Changing an antibody Fv against a YdhG-like domain-containing protein

Target, a YdhG-like domain-containing protein from Flavobacteriia: MVNKTQPNNEPVVTYLNTIEPQQKRQDCLRLLEIMEDVMGEKARMWGDMIGVGTYHYKYETGREGDFFIIGFAPRSKNISIYATAYNEQLDKKKADLGKVKLGKSCIYINKLSDISEDKLRVVLKESIIINKERYP

Starting Fv: VH: QVQLVQSGAELKKPGASVKLSCKASGYTSPGLSISWVKQATGQGLEWIGEIDPPLGDTYYNEKFKGRATLTADKSTSTAYMELRSLRSEDSAVYFCARTDLLTDSSIWGTGTTVTVSS VL: DIQMTQSPSSLSASVGDRVTITCKASDHTNYPVAWYQQKPGQAPRLLISGDGELETGVPSRFSGSGTGKDYTLTISSLQPEDFATYYCQQLYRYSWTFGGGTKVEIK

Here is the predicted structure of the unmutated complex.
Amino acid sequence: MVNKTQPNNEPVVTYLNTIEPQQKRQDCLRLLEIMEDVMGEKARMWGDMIGVGTYHYKYETGREGDFFIIGFAPRSKNISIYATAYNEQLDKKKADLGKVKLGKSCIYINKLSDISEDKLRVVLKESIIINKERYP
Amino acid sequence: QVQLVQSGAELKKPGASVKLSCKASGYTSPGLSISWVKQATGQGLEWIGEIDPPLGDTYYNEKFKGRATLTADKSTSTAYMELRSLRSEDSAVYFCARTDLLTDSSIWGTGTTVTVSS
Amino acid sequence: DIQMTQSPSSLSASVGDRVTITCKASDHTNYPVAWYQQKPGQAPRLLISGDGELETGVPSRFSGSGTGKDYTLTISSLQPEDFATYYCQQLYRYSWTFGGGTKVEIK
């Protein structure tokens, strides 16, 4: 049975050091550094994802939960970057990062050198602001 | 485990309206974007529109603008699609689908059959 | 604005064959492509999500690839249960676009 994604206490760096090949491992360690710097908090493991920050959602039916605000996950074919907030202006900035594919809220990259780190920081900061406005 | 429960089959006359429902149950993850998709018998899949309940934003296929209205009730986790001025070409199965904002994966309801006949 | 032209519209193949289905985007785009299987009377079943991963429970004989405007779904060794219609979908936040579908018939 597949467990729901929850935060855990597994050291993030320990997990990332298992990632192959070396280039992908280095990219993930750099992403960790960028995201912790942008958020001003340490990351946590959320299942097989690395997340920074936490927000709470609750519906009137009593459905609720916590989730991370920004994050990433190494995947078999790419790296998924979670800047989950969206609006038209932010989506244009996501598209301007470099060589990316854009899902509904995810940014997919093959390697970190395919995008601008400075532009990534802007996208992440704006995503955090929008998330906090939507989920106070 | 997540399920999308759709309302039952509808039989309508031309010119009438129909309002279909899609209720999500058993799920706690964020991002409850709901899309609606039409499939006429023997035809492909046609996107009608999407509602993003946290913001209330709606997006429509131009073909359906002015006739389709998407709404949501966060308190019951139910999305609605109303289609007005029904024609025989609107006879189809209508699916709702929920998209996971982290993976772009989707979960689909089993569909609601709408039949428009005189 | 983006159209997905899916080909072929139908094909017949034998069990064990390698089957390739293609979708071509009308313009270059940064948006990923998902693939669905649909059997008669059922809702579409997601095979490959926008993050490029196989969905849970999807056999490894299914794979997706893409470059530029061209996307493919490959079934490496067709099985009897793979008789179905397959759709590509481009994921764009403000609109979804489906290919026209490919009906796979087993002979």

Binder residues are marked HC (heavy chain) or LC (light chain); unmarked residues are the target's. Numbering is sequential along each chain. The site includes the target's K101–S105 loop, an aromatic patch of Y57, Y59, F67 and Y82, and a flank bearing Y86, D91 and R134.

All structures and outcomes here are computed, so experiments might show otherwise. Each step is compared with the reference, the best design so far, initially the starting Fv.

1. LC G50 grazes Y108, LC D51 rests on Y108 and hydrogen-bonds through its backbone to N78, and LC Y94 hydrogen-bonds to D91. Does a variant with LC G50→D, LC D51→G and LC Y94→K gain or lose predicted affinity? Result: It loses a great deal, and the reference stays. No reliable pose emerges, so contacts cannot show which change is responsible.

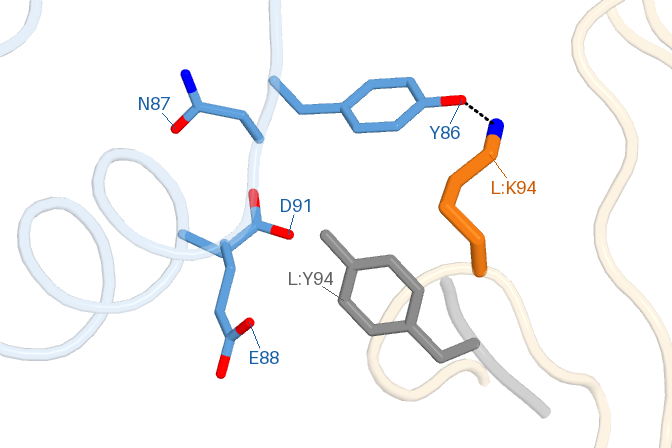
LC Y94→K near Y86, E88 and D91, with the old side chain gray, the new one orange and target residues blue. Here and below, any dashes link polar atoms that lie close in one sampled model; the description keeps to bonds found in a majority of the models.

2. LC R93 lies against Y86 and K104 and hydrogen-bonds to the K104 backbone. Is predicted binding worse or better with LC R93→H? Result: Neither; it is about the same, and arginine stays. Histidine preserves those contacts and adds hydrogen bonding to K104, suggesting that a full positive charge is unnecessary here.

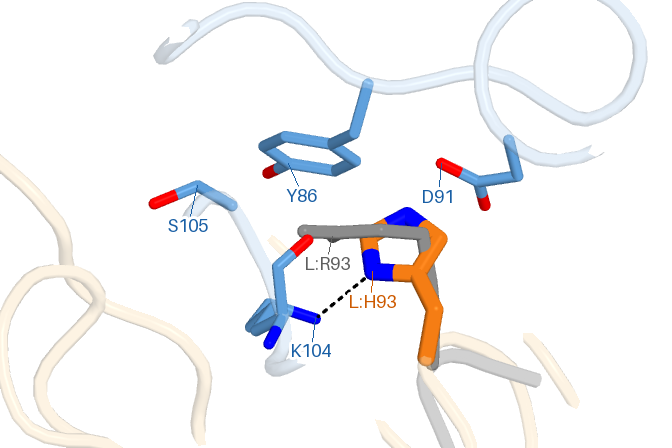
LC R93→H with Y86, D91, K104 and S105.

3. HC G31 has no lasting contact with the target. Is it true that HC G31→K would leave predicted binding unaffected? Result: No, it would rise, and this variant becomes the reference. Lysine hydrogen-bonds to Y55 and leans on T84, while its backbone bonds to Y59. A long side chain with a polar tip probably reaches surface that glycine cannot.

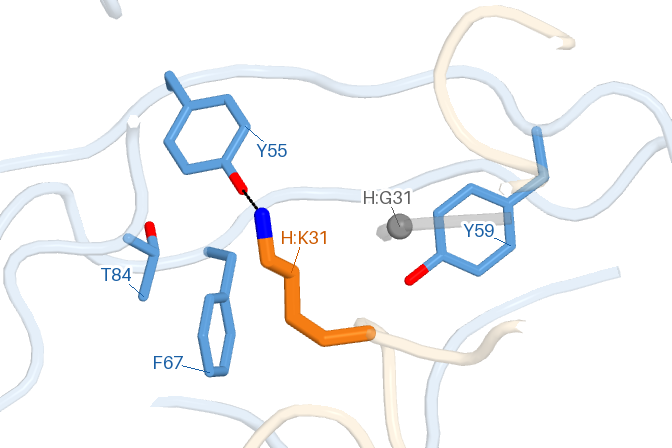
HC G31→K with Y55, Y59, F67 and T84.

4. HC S29 only brushes N3, Y59 and R63. Does the HC S29→I variant gain or lose modelled affinity? Result: It loses affinity and is dropped. Isoleucine finds no steady partner, so it may add hydrophobic bulk without burying it.

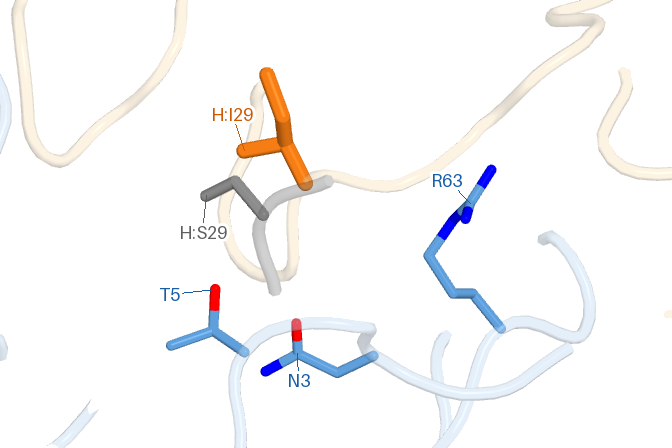
HC S29→I with N3, T5 and R63.

5. In the current reference, LC R93 touches Y86, hydrogen-bonds with K104 and forms a salt bridge with D91, though it lies near the positive K94. Is computed binding worse or better with LC R93→D? Result: Much worse, so arginine stays. The variant cannot be placed with confidence. Since histidine is tolerated, the likelier problem is a short acid that covers Y86 poorly and repels D91, rather than the loss of positive charge alone.

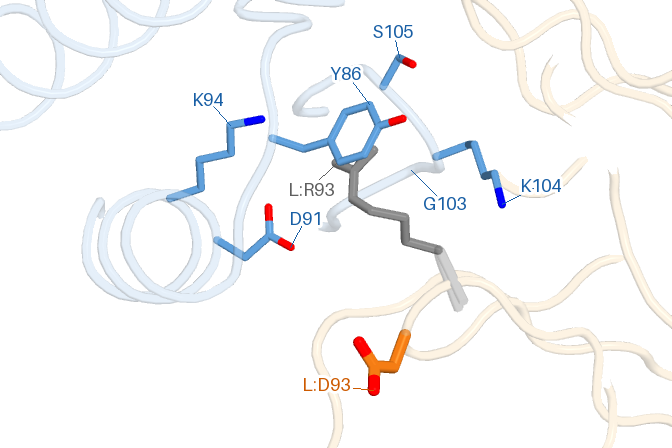
LC R93→D laid onto the earlier design's pose, with Y86, D91, K94 and K104.

6. HC P30 nestles against N3, Y57 and F67, with a backbone hydrogen bond to Y59. Is it true that HC P30→Y would leave predicted binding unaffected? Result: No, it would drop, and proline stays. Tyrosine keeps only the F67 contact, and neighbouring HC K31 loses its packing against T84. The compact proline ring probably fits this patch better and helps shape the loop.

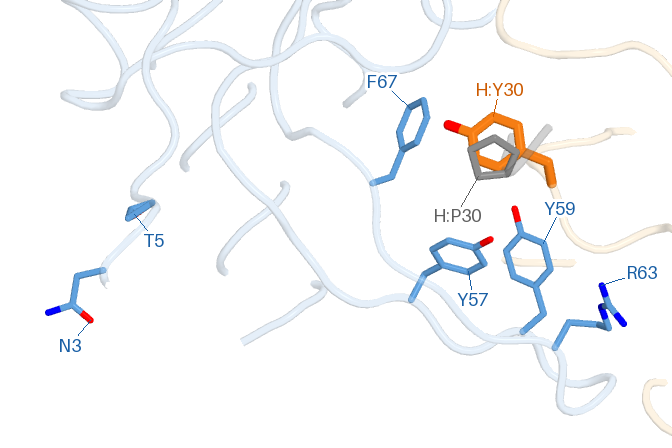
HC P30→Y with N3, Y57, Y59 and F67.

7. HC S33 skims K104, and LC Y94 now rests on Y86. HC D104 touches G103 and hydrogen-bonds to Y108 and the K104 backbone. Do HC S33→T, HC D104→T and LC Y94→R together raise or lower predicted affinity? Result: They lower it sharply, and none is kept. Losing the aspartate's hydrogen bonds is a plausible cause, but there is no trustworthy pose, and the changes are not tested separately.

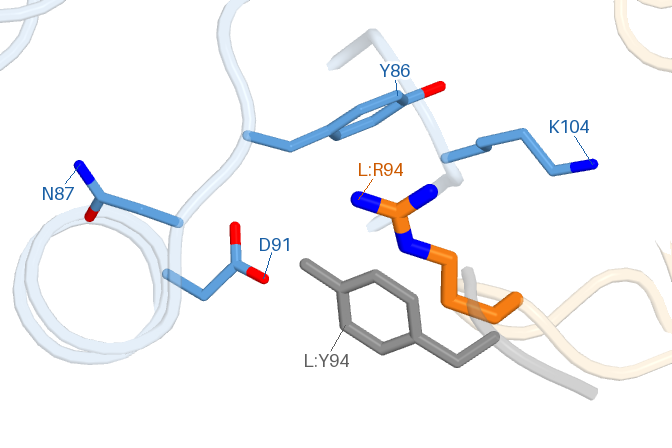
LC Y94→R with Y86, N87, D91 and K104.

8. HC S29 still sits at the fringe of N3, Y59 and R63. Is modelled binding worse or better with HC S29→L? Result: Worse, so the reference stands. Leucine only grazes Y59, and HC Y27 loses its packing against R63. As with isoleucine, a larger hydrophobic side chain seems to find nothing to fill.

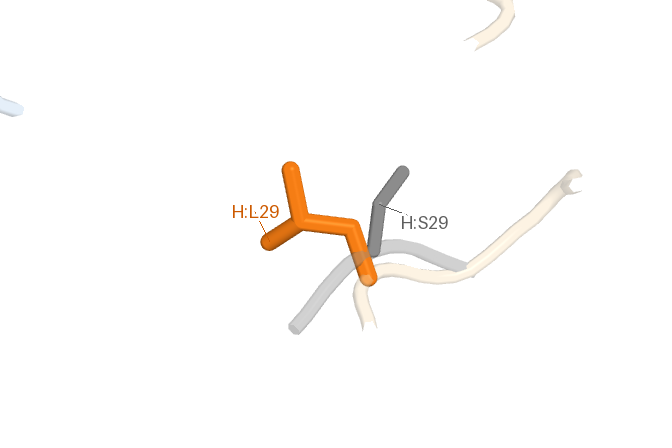
HC S29→L, with the old binder laid onto the new pose and no target residue close enough to draw.

9. HC L101 lies along K104. Is it true that HC L101→E would leave predicted binding unaffected? Result: No, it would rise greatly, making this the reference. Glutamate keeps the K104 contact and hydrogen-bonds to S105 through both side chain and backbone. Its methylenes probably preserve the packing, while its acidic tip suits a polar, lysine-bearing loop.

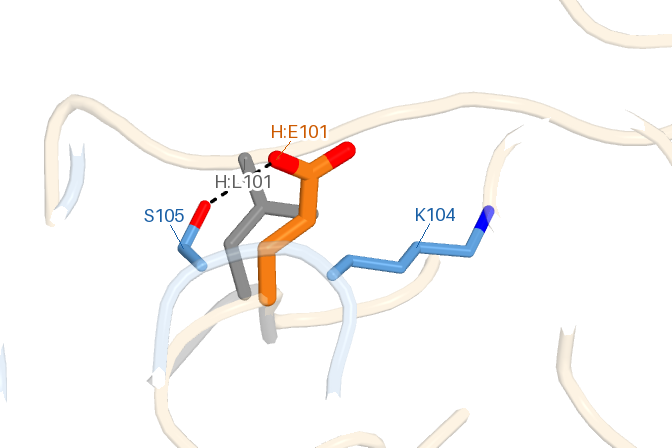
HC L101→E with K104 and S105.

10. HC P54 touches Y59, while LC D51 meets Y108 and makes a backbone hydrogen bond to N78. Does a variant with HC P54→L and LC D51→N gain or lose computed affinity? Result: It gains affinity, and both changes carry forward. Leucine reaches Y57 and Y135 as well as Y59, and asparagine repeats the aspartate's contacts. Nearby, HC Y27, HC S29 and HC P30 gain aromatic contacts. Fuller coverage of the aromatic patch may explain the gain, although removing the light-chain charge could also matter.

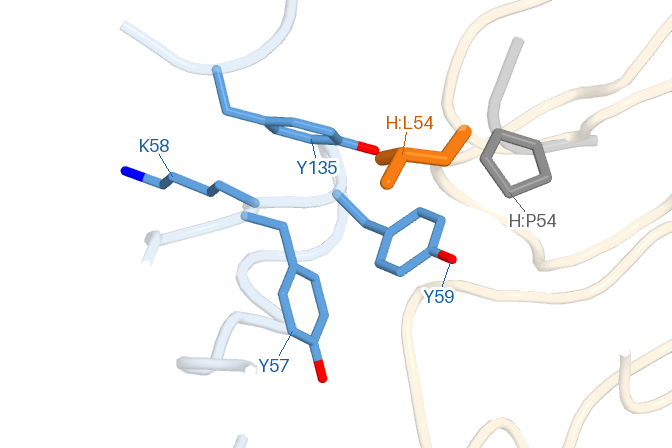
HC P54→L with Y57, K58, Y59 and Y135.

11. HC Y27 rests on Y59, HC S29 on F67, and HC L102 among M49, F67 and Y82. Is predicted binding worse or better with HC Y27→Q, HC S29→N and HC L102→N? Result: Far worse, and all are dropped. HC Q27 trades Y59 for V2 and K4, while both asparagines lack contact with F67. HC N102 remains beside M49 and Y82, where a polar amide is probably costly to bury. Each change's share of the loss is unknown.

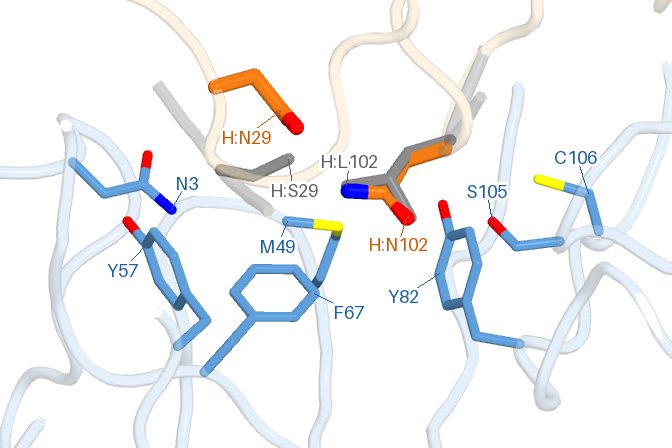
HC L102→N and HC S29→N with N3, M49, F67 and Y82.

12. LC Y31 leans on the target's L102. Is it true that LC Y31→E would leave modelled binding unaffected? Result: No, it would drop, and tyrosine stays. Glutamate only brushes K101 and L102, forming no salt bridge. An aromatic ring likely covers the leucine better than a carboxylate can.

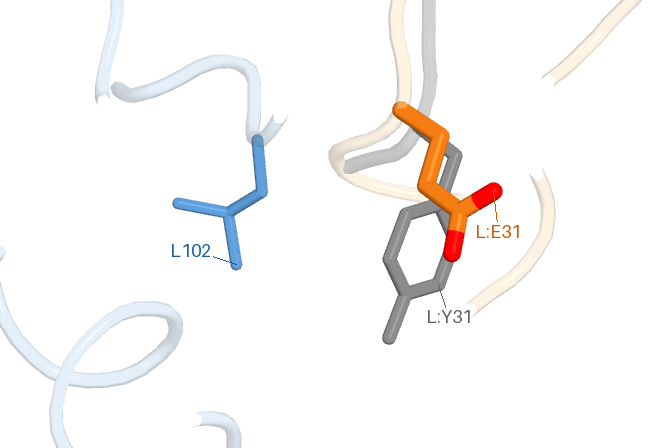
LC Y31→E with the target's L102.

13. HC L54 contacts Y57, Y59 and Y135, HC L55 contacts R134 and Y135, and LC L91 touches K104. Does a variant with HC L54→M, HC L55→Y and LC L91→W gain or lose predicted affinity? Result: It loses heavily and is discarded. Methionine keeps only Y59, tyrosine touches R134 and hydrogen-bonds to Y135, and tryptophan spans G103 and K104. Thinner packing on the target's tyrosines or crowding by the larger rings may outweigh the new contacts, but no change is isolated.

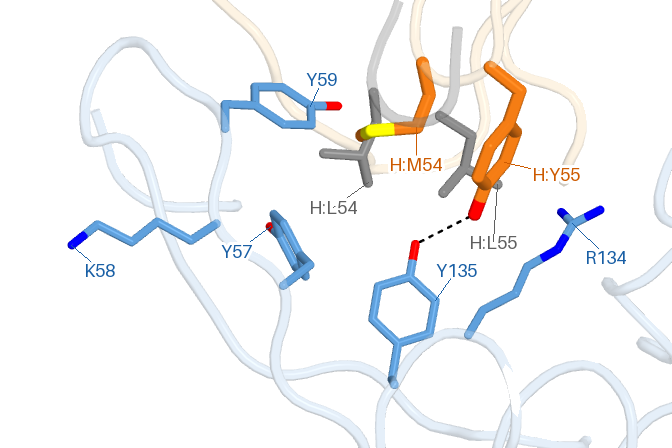
HC L54→M and HC L55→Y with Y57, Y59, R134 and Y135.

14. HC S29 touches F67, HC E50 forms a salt bridge with K104, and LC P32 lies on the target's L102 and G103. Is computed binding worse or better with HC S29→N, HC E50→D and LC P32→V? Result: Better, and this becomes the reference. Asparagine keeps F67, and aspartate keeps the salt bridge. Valine extends the packing to K101 and Y108 and forms a backbone-to-backbone hydrogen bond with L102. Unlike proline, it has a backbone NH to donate, which may help, though the gain belongs to the changes as a set.

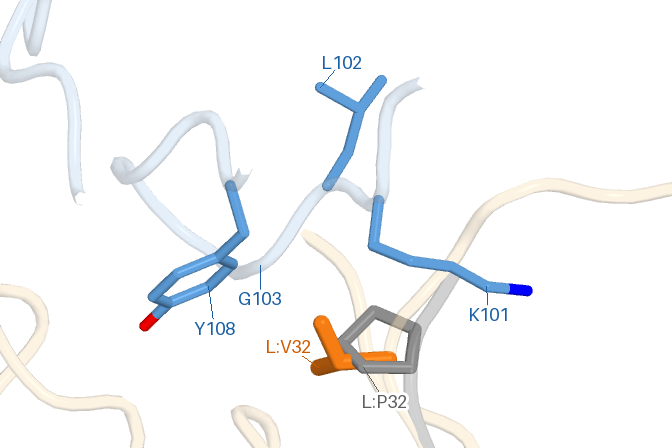
LC P32→V with the target's K101, L102, G103 and Y108.

15. LC T29 makes only glancing contact with K101. Is it true that LC T29→E would leave predicted binding unaffected? Result: Yes, essentially unaffected, and threonine stays. The new hydrogen bond to K101 comes from the binder's backbone, so the added charge appears to contribute little.

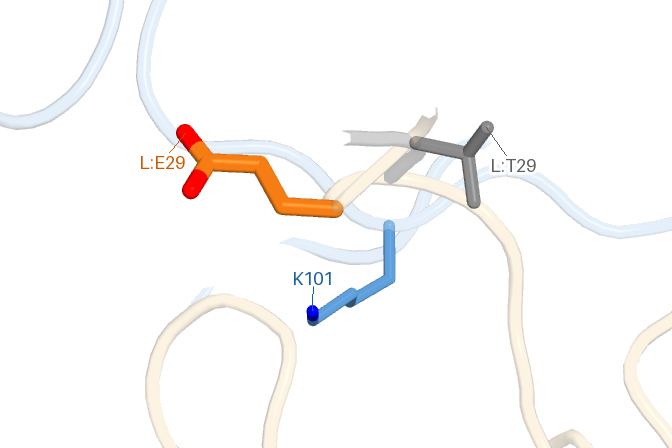
LC T29→E with K101.

The best design overall comes from step 14 and is predicted to bind far better than the start, with a confidently modelled interface. It carries HC S29→N, HC G31→K, HC E50→D, HC P54→L, HC L101→E, LC P32→V and LC D51→N.

Final Fv: VH: QVQLVQSGAELKKPGASVKLSCKASGYTNPKLSISWVKQATGQGLEWIGDIDPLLGDTYYNEKFKGRATLTADKSTSTAYMELRSLRSEDSAVYFCARTDELTDSSIWGTGTTVTVSS VL: DIQMTQSPSSLSASVGDRVTITCKASDHTNYVVAWYQQKPGQAPRLLISGNGELETGVPSRFSGSGTGKDYTLTISSLQPEDFATYYCQQLYRYSWTFGGGTKVEIK

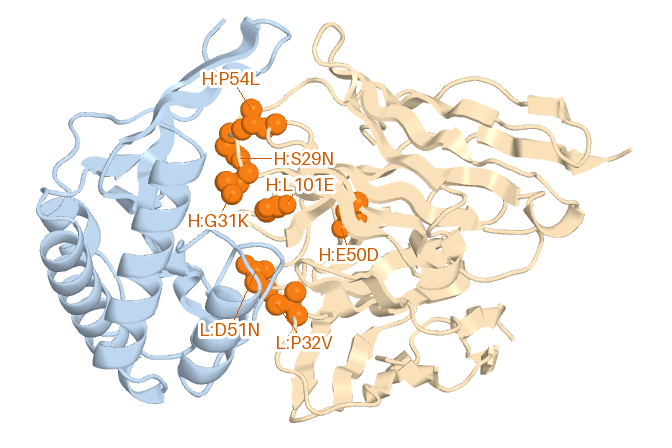
The whole final complex, with the target pale blue, the binder pale orange and side chains that differ from the start as orange spheres.

Around K104 and S105, the predictions favor acidic partners: HC D50 for the salt bridge, HC E101 for S105, and HC D104 for the loop backbone and Y108. Of these, HC E101 has the clearest support, having been tested alone. Beside the target's L102, they favor nonpolar packing from LC Y31 and, less certainly, LC V32. LC position 93 accepts arginine or histidine, both able to cover Y86 and hydrogen-bond with K104.

On the aromatic patch and neighbouring Y135, the favored design uses compact or aliphatic side chains: HC P30, HC L54, HC L55 and HC L102. The long, polar HC K31 reaches T84 at the edge. The evidence for the leucines comes only from combined changes.

The predictions argue against isoleucine or leucine at HC position 29, where small polar residues serve, and against tyrosine at HC position 30. They also argue against adding acids merely because a target lysine is near: predicted binding falls with an acid at LC position 31 or 93 and is essentially unchanged with one at LC position 29.